A methionine in one strand of the target, an IPT/TIG domain-containing protein from Betaproteobacteria, stood out in a site otherwise made largely of leucines, valines and alanines. The site also included a serine and a short alanine-aspartate-glycine stretch of loop. The binder was a nanobody, numbered here sequentially along its chain. Every structure and every effect on binding was computed, and none was measured.

Target sequence: MNFLKLRRVVWATLFVCGTAMAAPHASVPSVATVGRPVAVTGGGFNPGALISVRVTGPGDTVSMAAVVVAADGSLTHTLVVAQDGAHRVQLLLADGSAATPELLFQATR

Starting nanobody: EVQLVESGGGLVQAGGSLRLSCVASGITIENNLMAWYRQPPGNERDWVATILNEVTAAADSVKGRFTVSRDNAKNTLYLQMNSLEPEDTATYYCWDVTNDIWGQGTLVTVSS

Backbone model:
Amino acid sequence: MNFLKLRRVVWATLFVCGTAMAAPHASVPSVATVGRPVAVTGGGFNPGALISVRVTGPGDTVSMAAVVVAADGSLTHTLVVAQDGAHRVQLLLADGSAATPELLFQATR
Amino acid sequence: EVQLVESGGGLVQAGGSLRLSCVASGITIENNLMAWYRQPPGNERDWVATILNEVTAAADSVKGRFTVSRDNAKNTLYLQMNSLEPEDTATYYCWDVTNDIWGQGTLVTVSS
Repeated sequence: MNFLKLRRVVWATLFVCGTAMAAPHASVPSVATVGRPVAVTGGGFNPGALISVRVTGPGDTVSMAAVVVAADGSLTHTLVVAQDGAHRVQLLLADGSAATPELLFQATR
Repeated sequence: EVQLVESGGGLVQAGGSLRLSCVASGITIENNLMAWYRQPPGNERDWVATILNEVTAAADSVKGRFTVSRDNAKNTLYLQMNSLEPEDTATYYCWDVTNDIWGQGTLVTVSS
């Protein structure tokens, strides 16, 4: 057995057995423009997992979108909102529980 | 009034199949985050499966055996349960996560 195969196994083990996964986290710009894209970004999620993005806007309007977590545990989701005012973004795990603290942003015209 | 009503539970032998239904009234579930939970006798509720639009997820204990689906024309959520095991014995609940509405549950008993 050559040492190159052992070294490759060690490298793969180190990548697979890396540090414990970071806690799920997400962010959104605190101010956004109505009709323009707003990026919700995050990390520390399980790769391939279903994350639901719930957006609650003025007048208790609610929308839901599905995002599948990238192989590196990250996610990105683009929002476009139609109303000015306060919006709340909640990321949900597949079981319906909160994955991260609620995010807030203000939409302006 | 908004209601979710589960049906299709019953007694089945291990290895058998059942399909649970959850009929919604007072709301349209087409764009909602919908989930199935189950409560084994004497235990807490456990997550089973979830659907949003065309994307689904299931608990590891039921992956490959249980399939969640939705018929938007009938405003109905389904859980197809195959290869049932005695450990699947529970009351199964439908949950509209978007609106935070629970059904009353349907009992599934799997005999060995």

In the starting model, nanobody L33 in CDR1 and L52 in CDR2 both lay against target S52 and M64, with L52 also reaching A65 and A66. From CDR2, V55 and A57 rested on target L50, and T50 hydrogen-bonded to the backbone of target A94. Framework residues Y37 and W47 met the same target loop around D95. In CDR3, W95 and V97 covered target G96, and T98 touched M64. Each trial was compared with the best design up to that point, called the working design.

## Trial 1: N53E

N53E, in CDR2, was predicted to bind far more tightly. The asparagine had made no steady contact, whereas the glutamate lay against target A66 and hydrogen-bonded to its backbone. Nanobody V55 also gained contact with target V68. The longer side chain probably brought a hydrogen-bond acceptor within reach of the strand's main chain. This variant became the working design.

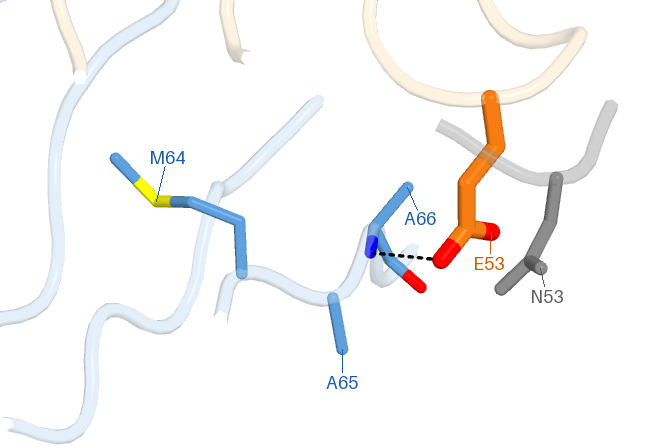
N53E beside target M64, A65 and A66, with the old side chain in gray, the new one in orange and target residues in blue. In every panel, a dashed line is a polar contact in that particular model; the text goes by what most predictions agree on, which may be fewer bonds.

## Trial 2: N31Y+E53T

N31Y+E53T ranked lower. In CDR1, tyrosine only grazed target M64, as asparagine had. Threonine at 53 lost the glutamate's hold on target A66, and nanobody V55 left V68, although V97 settled onto G96. The lost backbone bond was the likelier cause, but the substitutions were not separated.

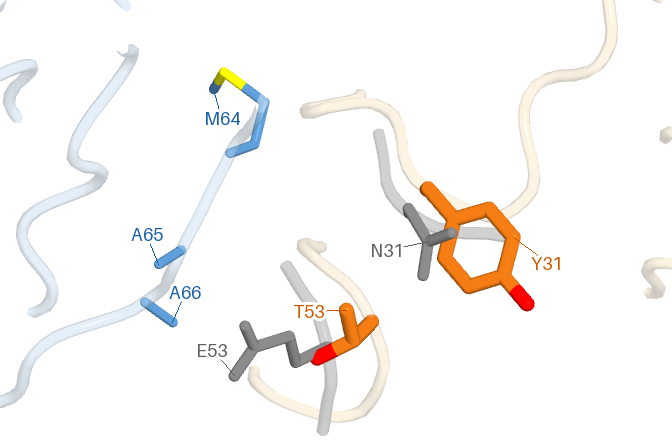
N31Y and E53T with target M64, A65 and A66.

## Trial 3: T50V+T98R

Predicted binding was greatly reduced by T50V+T98R, and no reliable complex was modelled. Valine removed the hydroxyl from a residue that had hydrogen-bonded to the target A94 backbone, while arginine put a long, charged side chain where threonine had touched M64. This trial alone could not apportion the loss.

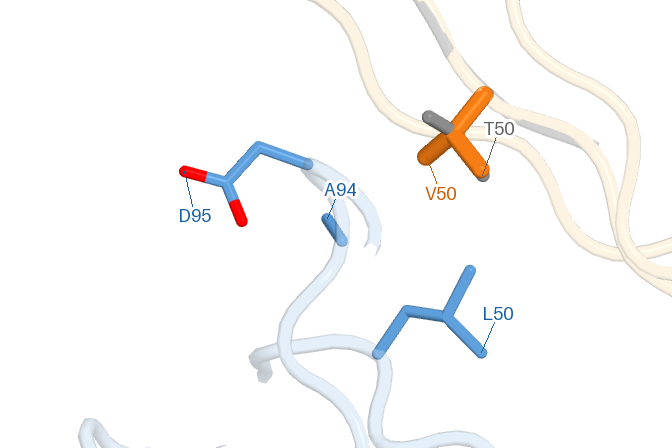
T50V laid onto the earlier design's pose, with target L50, A94 and D95.

## Trial 4: L52F

L52F was computed to be strongly unfavorable. Phenylalanine kept the leucine's contacts with target M64, A65 and A66 but not with S52. Nanobody L33 also lost S52, and E53 came away from A66, losses that new contacts with target D95 and G96 did not offset. The large nonpolar ring seems to have disturbed the seating of its neighbors.

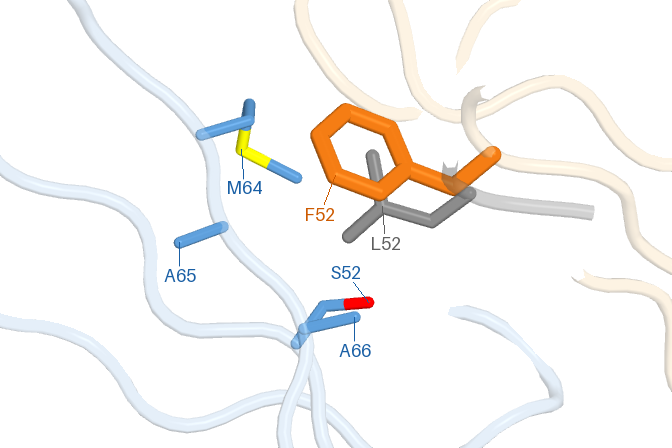
L52F with target S52, M64, A65 and A66.

## Trial 5: E53V+A57Y

E53V+A57Y ranked far lower. Valine gave up the contact with target A66, while tyrosine pressed on L50 and A94, which alanine had only brushed. Nanobody L33 and L52 both lost target S52, and W47 lost a hydrogen bond that it made to the A94 backbone in the working design. CDR3 gained contacts with target R54 and V62, suggesting a shifted pose that cost more than it returned.

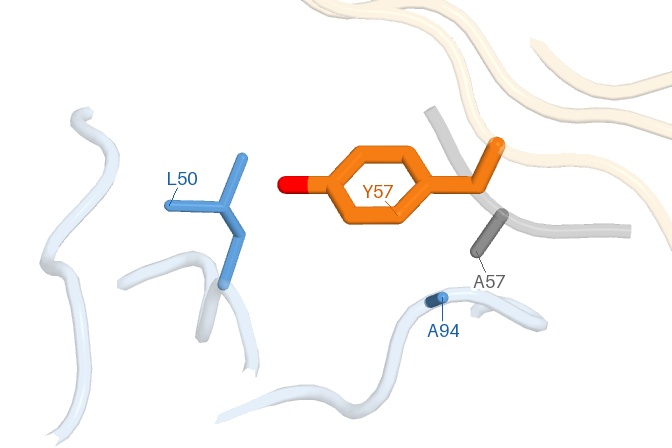
A57Y with target L50 and A94.

## Trial 6: L52I+V97I

The L52I+V97I variant was predicted to bind more weakly. Isoleucine at 52 exchanged target S52 for L50 while keeping M64, A65 and A66, and isoleucine at 97 firmed up a marginal contact with G96. Nanobody W47 again lost its bond to the target A94 backbone. The added nonpolar contact apparently did not compensate, though neither substitution could be blamed individually.

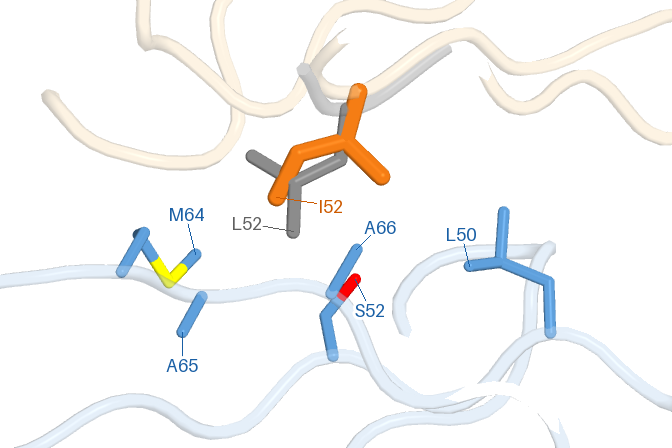
L52I with target L50, S52, M64, A65 and A66.

## Trial 7: T50L

With T50L, predicted binding was sharply reduced, and the nanobody could not be placed with confidence. Threonine had both touched target A94 and hydrogen-bonded to its backbone. Leucine is larger and has no polar group, so crowding or the missing bond could have been responsible.

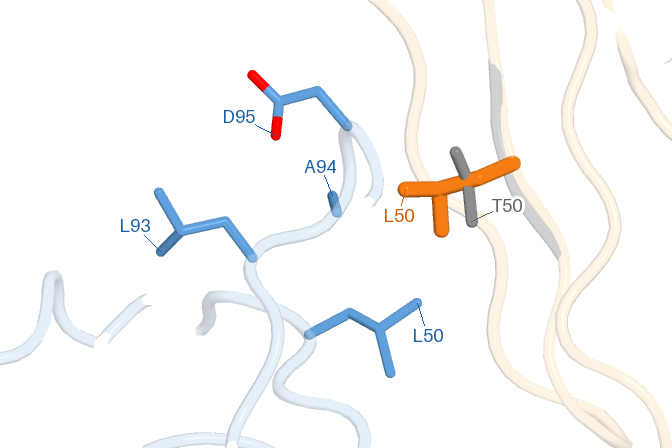
T50L laid onto the earlier design's pose, with target L50, L93, A94 and D95.

## Trial 8: L33I+A57L

L33I+A57L was computed to be highly unfavorable and yielded no dependable pose. Isoleucine moved the branch point of a side chain that had rested on target S52 and M64, and leucine added bulk where alanine had skimmed L50 and A94. Either change might have spoiled the fit.

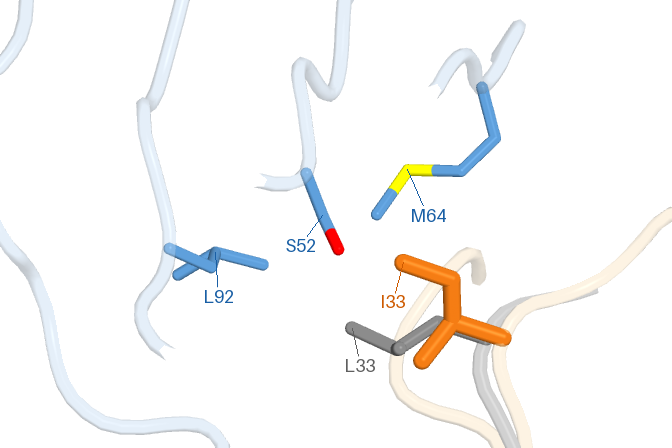
L33I with target S52, M64 and L92.

## Trial 9: T50V

T50V on its own ranked far lower, again without a credible complex. Valine is nearly the same shape as threonine but has a methyl in place of the hydroxyl. Together with T50L, this pointed to the hydrogen bond with the target A94 backbone as the feature that mattered. T50V was also sufficient to explain trial 3, leaving the effect of T98R unknown.

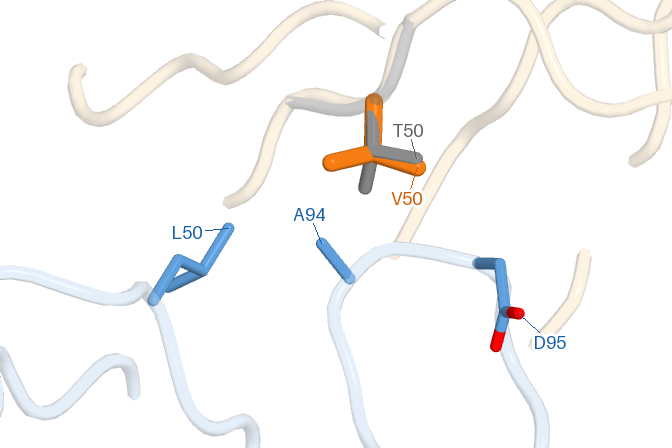
T50V alone, laid onto the earlier design's pose, with target L50, A94 and D95.

## Trial 10: V55L+A57K

Predicted binding was reduced for V55L+A57K. Valine had spanned target L50, A66 and V68, but leucine kept only L50, while lysine lay against L50 and A94. The backbone of nanobody V97 gained a hydrogen bond to target R54, yet E53 lost A66 and L33 lost S52. The two longer side chains may have displaced CDR2 from the strand.

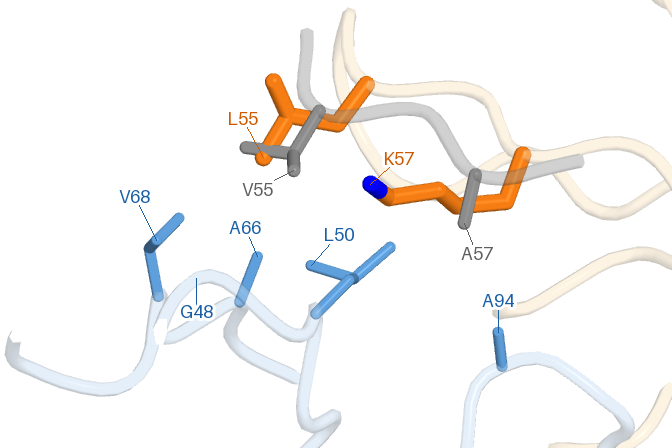
V55L and A57K with target G48, L50, A66, V68 and A94.

## Trial 11: L33Y+T98A

L33Y+T98A was predicted to bind much more weakly, and its placement was uncertain. Both original residues had touched target M64, and the leucine had also met S52. A rigid ring at 33 may have been hard to accommodate, and alanine at 98 offered less surface, but these effects could not be distinguished.

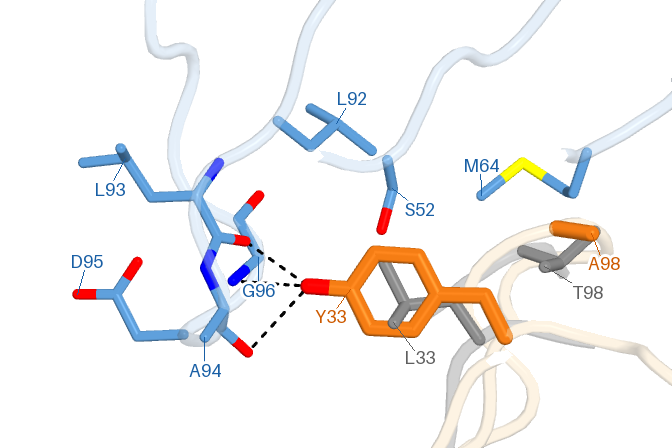
L33Y and T98A with target S52, M64 and L92 through G96.

## Trial 12: V97S

V97S, in CDR3, ranked lower. Valine had been in only glancing contact with target R54, L92 and G96, and serine made no lasting contact at all. Even loose nonpolar cover therefore seemed to contribute, although an effect on the shape of CDR3 was also possible.

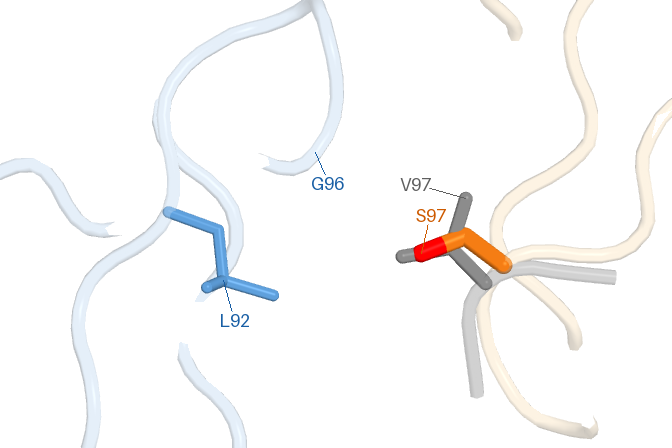
V97S with target L92 and G96.

## Trial 13: T50V+V55F

T50V+V55F was computed to be very unfavorable, with no trustworthy pose. The hydroxyl facing target A94 was again absent, and a ring replaced the valine lying across L50, A66 and V68. Because T50V had the same result alone, nothing could be concluded about V55F.

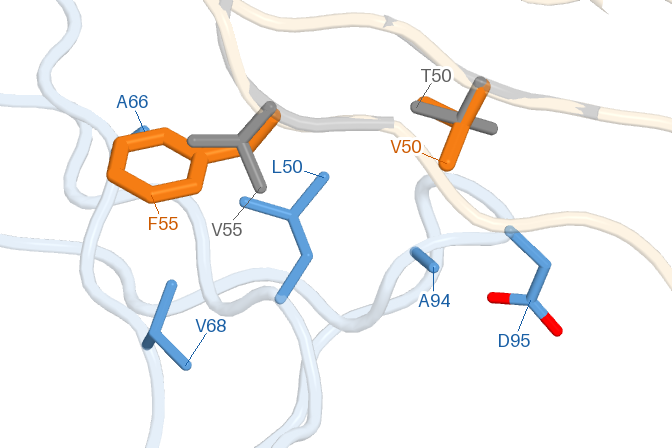
T50V and V55F laid onto the earlier design's pose, with target L50, A66, V68, A94 and D95.

## Trial 14: A57L

A57L alone ranked far lower and left the binding mode unresolved, which sufficed to account for trial 8 without implicating L33I. The alanine had made only slight contact with target L50 and A94. Simple crowding was an incomplete explanation, since variants with tyrosine or lysine here had retained a pose, and the contacts did not reveal why leucine differed.

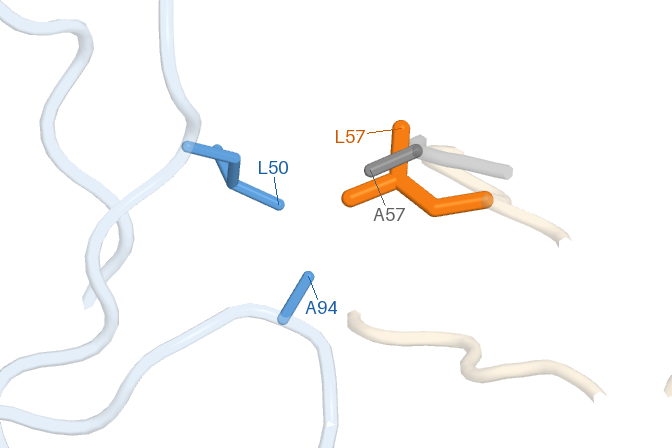
A57L with target L50 and A94.

## Trial 15: L33R+L52H

Predicted binding was improved by L33R+L52H. Both residues kept the contacts of the leucines they replaced, and both added a hydrogen bond to target S52. Arginine also reached A94 and bonded to the backbone of L93 and A94, while histidine extended to L50. Nanobody V55 lost target A66, and T98 loosened from M64.

Unlike phenylalanine, the smaller, polar histidine ring could pair with the serine hydroxyl while covering the nonpolar residues around it. That plausibly helped, though the gain belonged to the pair. Both substitutions were carried into the working design.

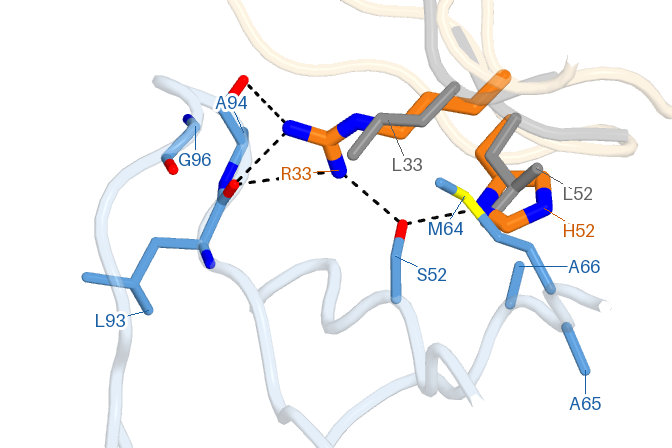
L33R and L52H with target S52, M64, A65, A66, L93, A94 and G96.

## Trial 16: R33A+H52R

R33A+H52R was predicted to bind far more weakly, and no convincing complex emerged. Alanine was too short to replace the arginine's contacts from target S52 and M64 across to the loop, and arginine at 52 exchanged a compact ring for a long, charged chain. Both hydrogen-bonding partners of target S52 changed at once, so their shares in the loss were unknown.

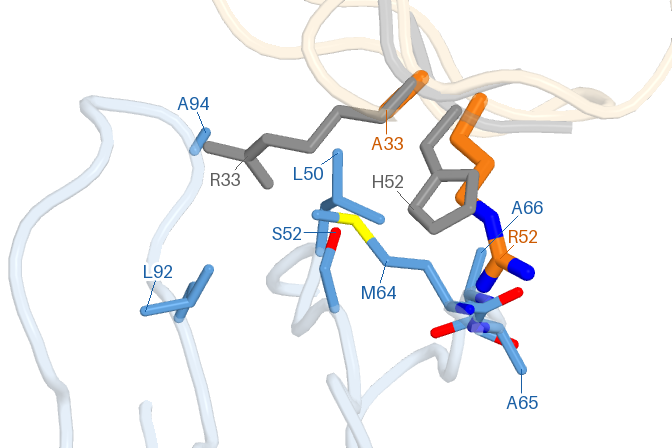
R33A and H52R laid onto the earlier design's pose, with target L50, S52, M64, A65, A66, L92 and A94.

## Trial 17: R33M+T98K

R33M+T98K ranked higher. Methionine retained the arginine's contacts with target S52, M64 and A94 without any of its hydrogen bonds. Lysine lay along target V62 and M64, where threonine had only skimmed M64, and nanobody W95 gained contact with G96. The arginine's polar bonds were thus dispensable in this combination, and the flexible, largely nonpolar chains of both new residues probably suited the surface around M64. The pair, whose effects were not separated, entered the working design.

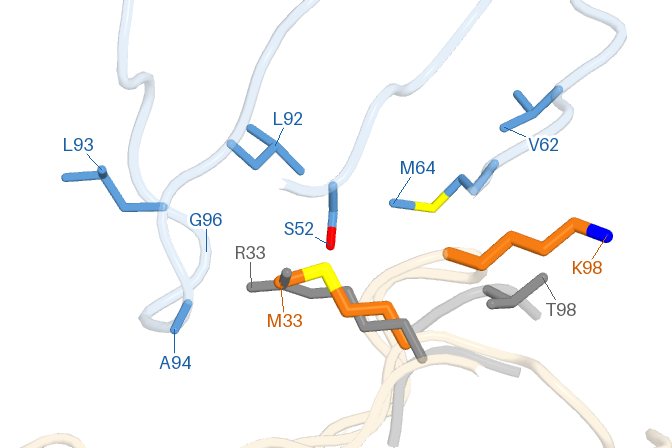
R33M and T98K with target S52, V62, M64, L92, L93, A94 and G96.

## Trial 18: E53L

E53L was computed to be unfavorable. Leucine still rested on target A66 but could not form the glutamate's hydrogen bond to its backbone. As asparagine, threonine and valine had made no steady contact here, the position appeared to need both reach and a polar tip.

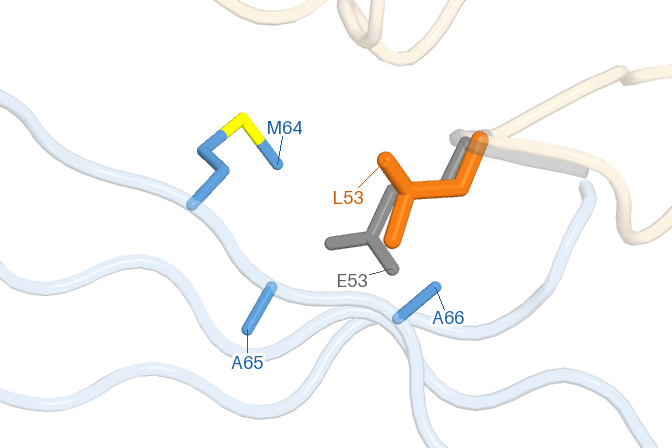
E53L with target M64, A65 and A66.

## The final design and the target's preferences

The best design overall was that of trial 17, which differed from the start by L33M+L52H+N53E+T98K. It was predicted to bind far more tightly than the starting nanobody, and its interface was modelled with confidence.

Final nanobody: EVQLVESGGGLVQAGGSLRLSCVASGITIENNMMAWYRQPPGNERDWVATIHEEVTAAADSVKGRFTVSRDNAKNTLYLQMNSLEPEDTATYYCWDVKNDIWGQGTLVTVSS

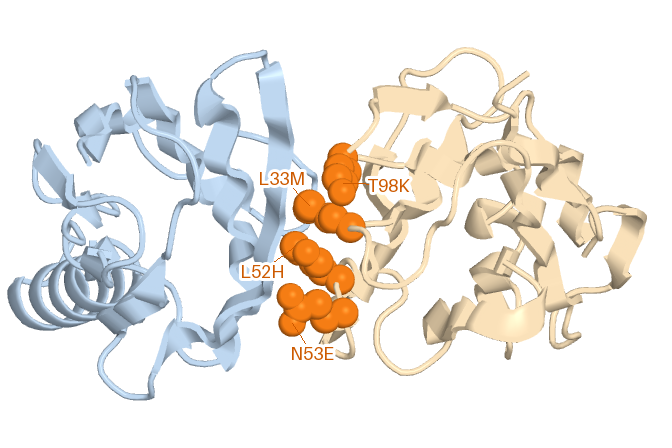
The final complex, with the target in pale blue, the nanobody in pale orange and the side chains that differ from the start as orange spheres.

The predictions favored a binder that covered the nonpolar strands while hydrogen-bonding to exposed target backbone. The clearest preferences were in CDR2: threonine at 50, with its hydroxyl available to target A94, and glutamate at 53, reaching the backbone of A66. Framework Y37 and W47, which were never varied, added bonds to the backbone of target D95 and A94.

Around target S52 and M64, the predictions favored a long, flexible side chain at nanobody position 33, histidine at 52 to pair with the serine, and lysine at 98 to extend toward V62, although each was introduced alongside another substitution. Compact nonpolar residues were best retained at 55, over target L50 and V68, and at 57 and 97, with W95 against target G96.

The changes to avoid, by these predictions, were nonpolar replacements at nanobody positions 50 and 53, phenylalanine at 52, leucine at 57 and serine at 97. Although the site was largely hydrophobic, extra bulk was generally disfavored when it came at the cost of a backbone hydrogen bond or of contact with target S52.